# Nanobody design against a Sulfuracidifex DNA-binding protein

The nanobody covers a patch of the target where helical surface meets a short strand and the loop that follows it. The target is a DNA-binding protein from Sulfuracidifex, and the sequence used may be a single domain of it.

Target: MDKIILDTAGFLAGIENAFPRVYTTAEVISEVKDSSSLMNLNMAISSGKVIVFKPKESSVKEALSYASKVKDYSLSKTDISILALALELKPCVVFTDDFSLQNVLKIAEIDYRSVKVNRKINEIREFYYKCESCGKTYSKYIEKCNICGSRVIKTRRNNH

Starting nanobody: QVQLVESGGGSVQAGGSLRLSCAASGSTFRDYSTGWFRQAPGKEREGVAALGILGINTYYANSVKGRFTVSLDNAKNTVYLQMNSLKPEDTALYYCAAVGVQGGGMLSPSLYDYWGQGTQVTVSA

Folding the sequences together gives this model.
């Protein structure tokens, strides 16, 4: 239900792979320089998984007002664009590790999540371990199944 | 906020080429998705070609693929539609449109917020 908004770090960490649809700004896209991340991003944009916005000028003005109220001048143009988009798309969740952006999001009453924490969650969700004999599943590798003693194999999760 | 002006329309014989231009004022095309649409008499407006934000992705209707090319000249703040191997079926009023989003449905007229007035292209048999 809530729209998922990613900053640059979210795309460098591949967070878009954990969701069917994510939103971001043209400013964020412009910051992605790594060829591997850019290739993944272009594919996700082409498929419609990543929706790119240029925030409205009124939303950018509102975002600058919030930044001014907290007297936090470390927010980049890209950070302001993310806050502006969040103001347009409420209810939403912003993925960012930037503490300055998190503080302004909190004051604007916009939900946010850590990229580093959710990167680990995303990696766990892509794979799990399954006993090849009895089918018991595990979140961590173990050499032998606790139920039947058979081998446990790494299995790819199919639900995106 | 964004004003779009098309130019380059005209009459040409089948097999010929035309280049349509769409100039923007009030903002930079680089930050917008741009679409070319056309409407022939008695038909619905249809998407022809589109260019995503930052000029990264292009989209083409099957009927024009291989014949038409969309491009962006950042220095001139102008989007072009190069139309080659023109057919009488390409006769239509051609519109330039822009929107501050890139996602699914880039050839759908309903996605777009800003529109030009259109330029007529007529292709004789």

Numbering is sequential along each chain and follows no antibody scheme. At the start, the binder's CDR2 lies against the target's helical residues A26, I29, S30, N42 and S46. CDR3 runs along the target's V52, F53 and K54 and reaches I45, while CDR1 also meets K54.

All structures and outcomes here are computed from models of the interface, and none is measured. Each candidate is compared with the parent, the best design up to that point.

## 1. I56Y

The CDR2 replacement I56Y is disfavored by the calculation. In the parent, the binder's I56 rests against the target's N42. The candidate has no reliable placement on the target, so its contacts cannot be read, but a long aromatic side chain may be too bulky here.

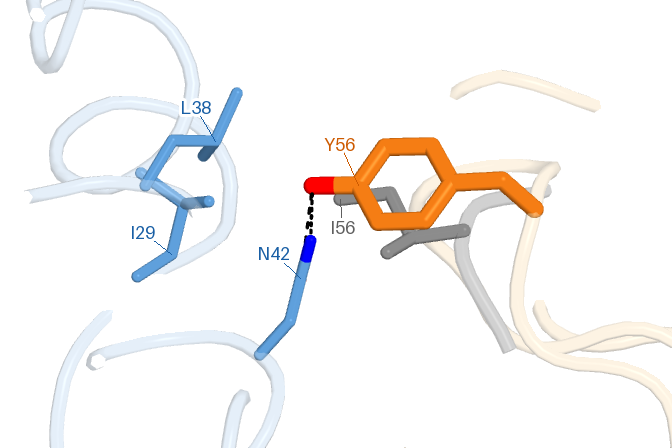
I56Y near target residues I29, L38 and N42, with the old side chain gray, the new one orange and the target's residues blue. Dashes in these pictures mark polar contacts in a single prediction; some don't hold up in repeat predictions, and the text doesn't count them.

## 2. Y32H and G100V

For Y32H in CDR1 with G100V in CDR3, the predicted effect is negative. Both binder positions meet the target's K54: Y32 lies against it, and G100 forms a backbone-to-backbone hydrogen bond. The model cannot settle on a pose for the candidate. Either the smaller, more polar ring or the branched valine could be responsible.

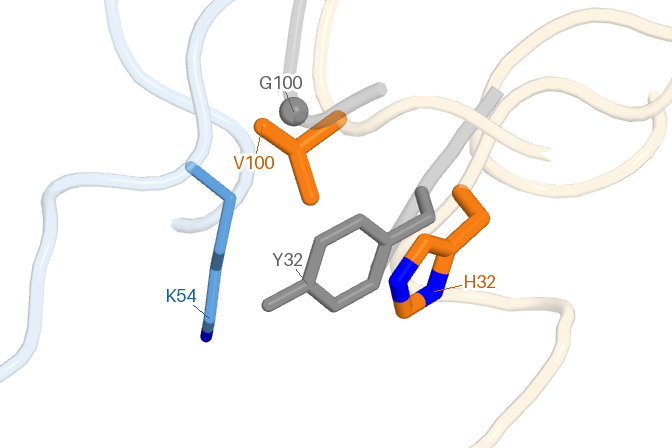
G100V and Y32H beside the target's K54.

## 3. D31I and Y59G

Pairing D31I in CDR1 with Y59G in CDR2 is disfavored. The binder's D31 forms a salt bridge with the target's K54, which isoleucine cannot do, while Y59 only grazes the target's I45 and S46. The candidate's pose is uncertain. Losing the charge pair is a plausible cause, though removing a whole ring at 59 may also matter.

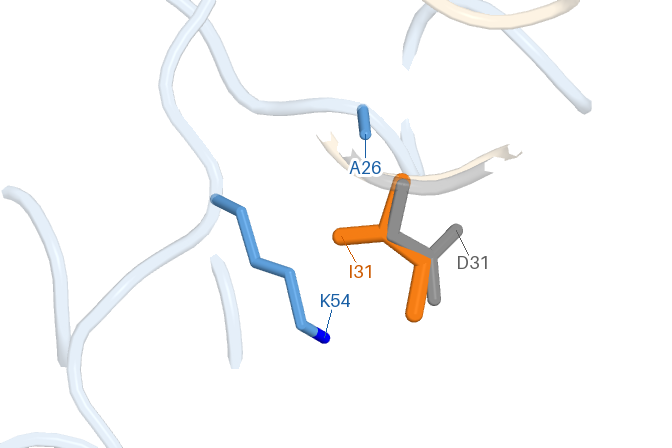
D31I laid onto the parent's pose, with target residues A26 and K54.

## 4. F29I

F29I, in CDR1, has a positive predicted effect. Neither phenylalanine nor isoleucine at this binder position keeps a steady contact with the target, so contacts do not explain the gain. The smaller hydrophobic side chain may change how the loop sits on the nanobody's core. F29I is carried into the new parent.

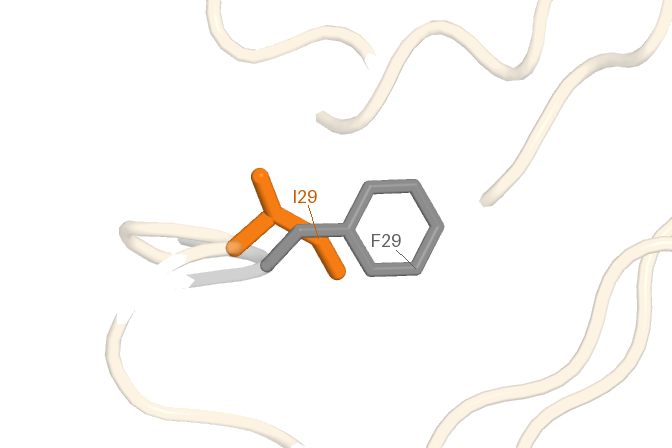
F29I, with no target residue close enough to be drawn.

## 5. I53L and G100A

With I53L in CDR2 and G100A in CDR3, the calculation strongly disfavors the candidate. The parent's I53 fits against the target's A26 and V52, and its G100 bonds to the backbone of the target's K54. Moving one methyl branch and adding another are small chemical changes, yet no dependable pose remains. This candidate cannot separate their effects.

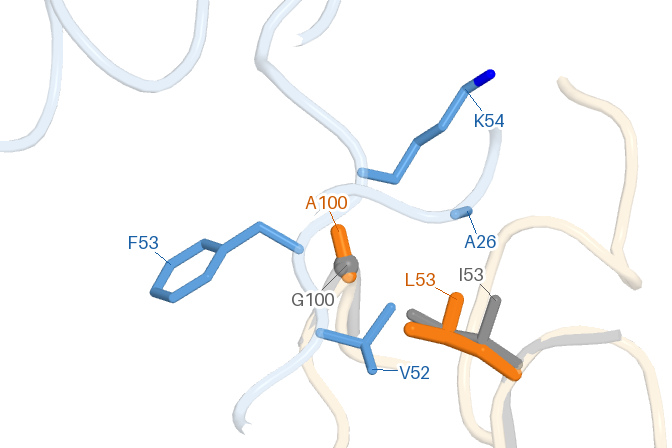
I53L and G100A with target residues A26, V52, F53 and K54.

## 6. Q102V

The predicted effect of Q102V, in CDR3, is strongly negative. The binder's Q102 leans on the target's I45 and shares a backbone hydrogen bond with the target's V52. Valine could in principle keep that bond and suit these nonpolar neighbors, but on this parent it leaves the complex without a clear arrangement. The contacts offer no explanation.

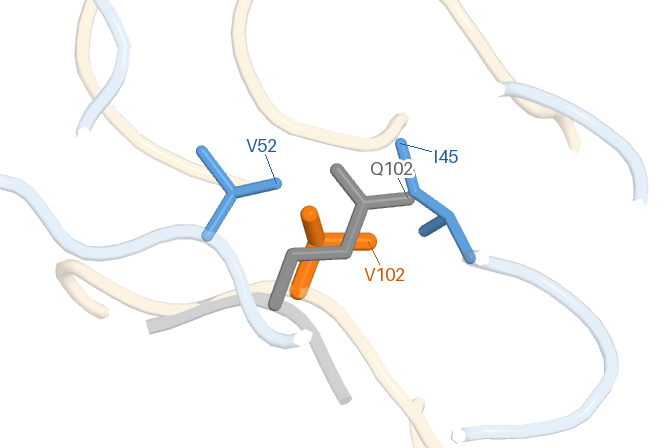
Q102V next to the target's I45 and V52.

## 7. I56T

I56T is disfavored by the calculation. The binder's isoleucine sits firmly against the target's N42, whereas threonine only brushes it. Threonine keeps the branch near the backbone but is shorter and more polar, so it probably fills this space less well.

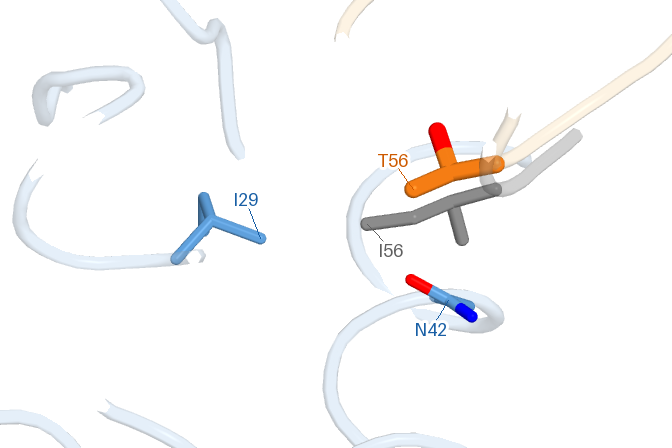
I56T with the target's I29 and N42.

## 8. N57V

N57V, in CDR2, is favored by the calculation. The binder's asparagine makes a hydrogen bond to the target's S46, and valine instead packs against the same residue. An exposed hydrogen bond competes with water, so a compact nonpolar contact may be worth more here. N57V joins F29I in the parent.

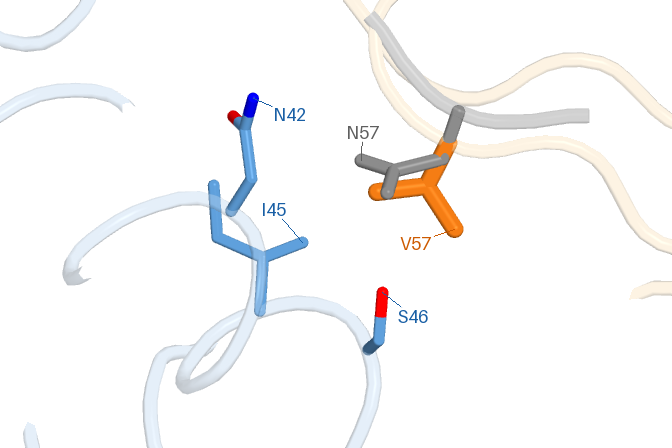
N57V near target residues N42, I45 and S46.

## 9. L54I and G100K

Combining L54I in CDR2 with G100K in CDR3 gives a large negative predicted effect. The binder's L54 spans the target's A26, I29 and S30, but isoleucine reaches only I29. The new lysine at 100 keeps the backbone bond to the target's K54 and lies against that residue, bringing two positive charges together. Elsewhere, the binder's Y32 loses its packing with K54, and its I56 loses that with N42. Reduced helix coverage and charge repulsion may both contribute.

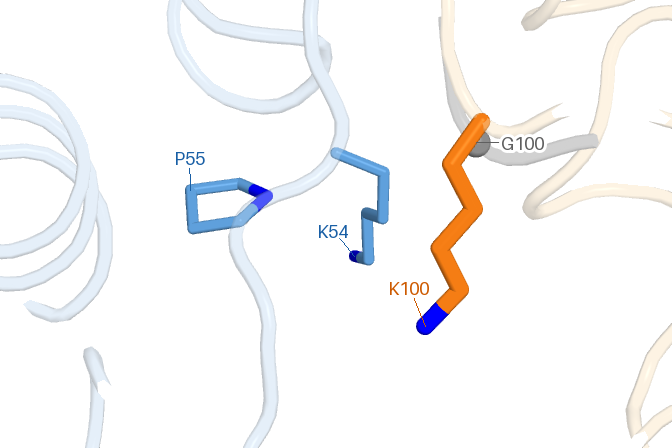
G100K beside the target's K54 and P55.

## 10. I53L

On its own, I53L has a negative predicted effect. In this parent, the binder's I53 touches the target's A26, V52 and F53, bridging helix and strand. Leucine keeps the two strand contacts and loses A26. The side chains are the same size, which suggests that the position of the branch matters.

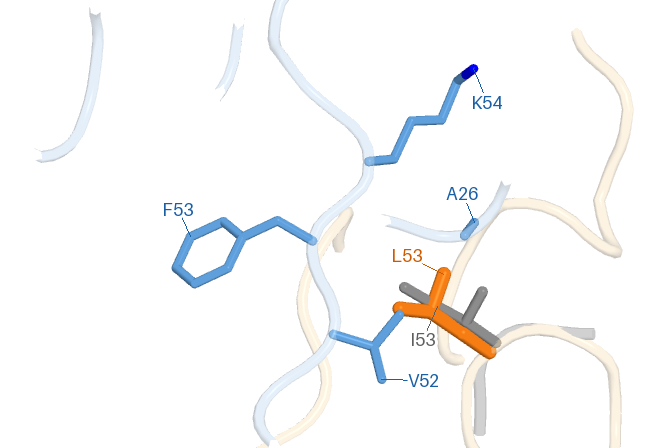
I53L among target residues A26, V52, F53 and K54.

## 11. R30P

The calculation disfavors R30P, in CDR1. This binder position has no lasting target contact before or after the replacement, so the cause is not apparent at the interface. Proline restricts the backbone and might disturb the neighboring D31 and Y32.

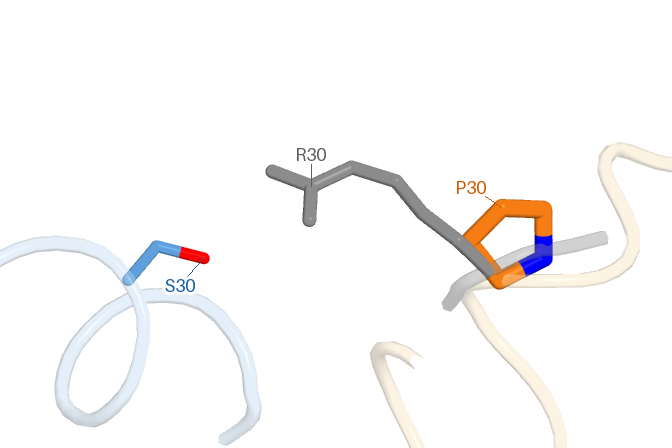
R30P near the target's S30.

## 12. G100Y

G100Y, made alone, is strongly disfavored. The parent's glycine bonds to the backbone of the target's K54, and with tyrosine the model finds no convincing pose. A large ring may be hard to accommodate where the two backbones come so close.

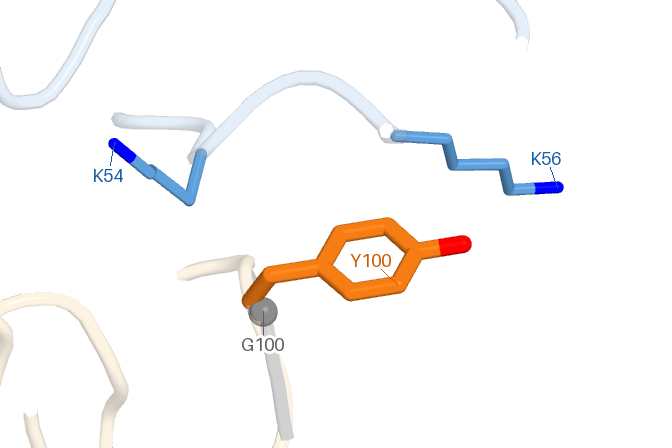
G100Y with the target's K54 and K56.

## 13. Q102V and G105N

Together, the CDR3 replacements Q102V and G105N are strongly favored by the calculation. The binder's V102 keeps the backbone bond to the target's V52 and now packs against V52 as well as I45. N105, like the glycine before it, has no steady target contact.

The wider interface also shifts. The binder's G104 gains a backbone-to-backbone hydrogen bond with the target's I45, and I56 trades packing on the target's N42 for a backbone hydrogen bond to it. The binder's I53 gives up the target's A26 and V52.

Q102V alone was strongly disfavored in candidate 6, on a parent lacking N57V. Its effect therefore seems to depend on context, perhaps on N105 reshaping the loop, on V57, or on both. The pair is carried forward.

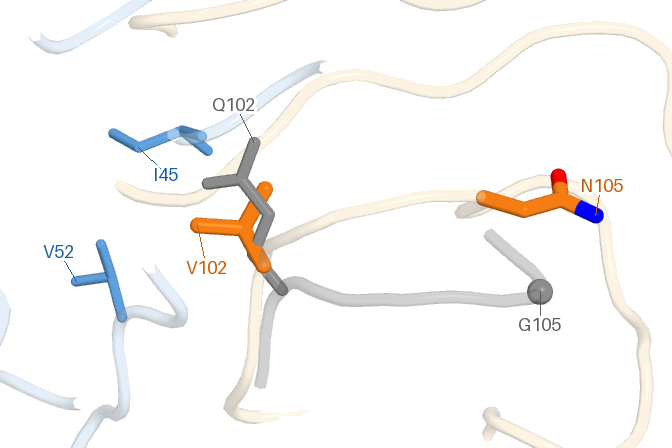
Q102V and G105N with the target's I45 and V52.

## 14. I56L and G100N

For I56L in CDR2 with G100N in CDR3, the predicted effect is positive. The binder's L56 keeps isoleucine's packing against the target's I29 and its backbone hydrogen bond to N42. N100 retains the backbone pairing with the target's K54 and adds a side-chain hydrogen bond to that residue's backbone. This bond may explain why asparagine fits where other residues tried did not, although neither replacement is tested alone. Both enter the parent.

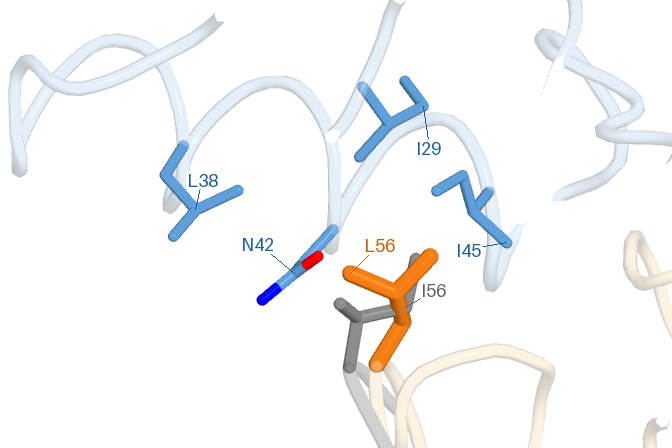
I56L with target residues I29, L38, N42 and I45.

## 15. N100I and G103I

N100I with G103I, both in CDR3, has a strongly negative predicted effect. Isoleucine at 100 cannot make asparagine's side-chain bond to the target's K54. The binder's G103 lightly touches the target's I45, G48, V50 and I51, where a branched side chain may lack room. The candidate's placement is too uncertain to tell which change matters more.

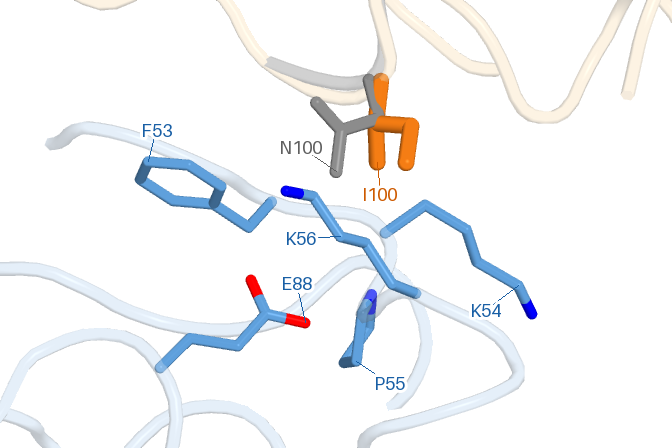
N100I laid onto the parent's pose, with target residues F53, K54, P55, K56 and E88.

## The resulting design

Candidate 14 is the best overall, carrying F29I, I56L, N57V, G100N, Q102V and G105N. The calculation strongly favors it over the start and models its interface with confidence.

Final nanobody: QVQLVESGGGSVQAGGSLRLSCAASGSTIRDYSTGWFRQAPGKEREGVAALGILGLVTYYANSVKGRFTVSLDNAKNTVYLQMNSLKPEDTALYYCAAVNVVGGNMLSPSLYDYWGQGTQVTVSA

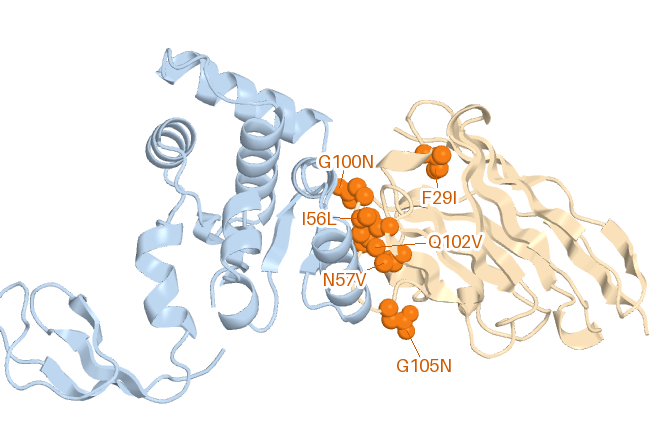
The final complex, with the target pale blue, the binder pale orange and side chains that differ from the start as orange spheres.

## What this target wants from a binder

The predictions favor a CDR3 that hydrogen-bonds to the target's backbone, through binder N100 to K54, V102 to V52 and G104 to I45. Valines at binder positions 101 and 102 cover the target's F53, V52 and I45. At 100, they favor glycine or asparagine. V102 is supported only alongside N105 and V57.

In CDR2 they favor medium-sized aliphatic side chains: binder I53 on the target's F53, L54 on A26, L56 on I29, and V57 on N42 and I45. In CDR1, D31 stays against the target's K54, and isoleucine is preferred to phenylalanine at 29 despite making no steady contact.

The calculation argues against tyrosine at binder position 100, tyrosine or threonine at 56, leucine at 53 and proline at 30. Alanine, valine, isoleucine and lysine at 100 also merit caution, as do the replacements tried at 31, 32, 54, 59 and 103, though these appear only in disfavored pairs.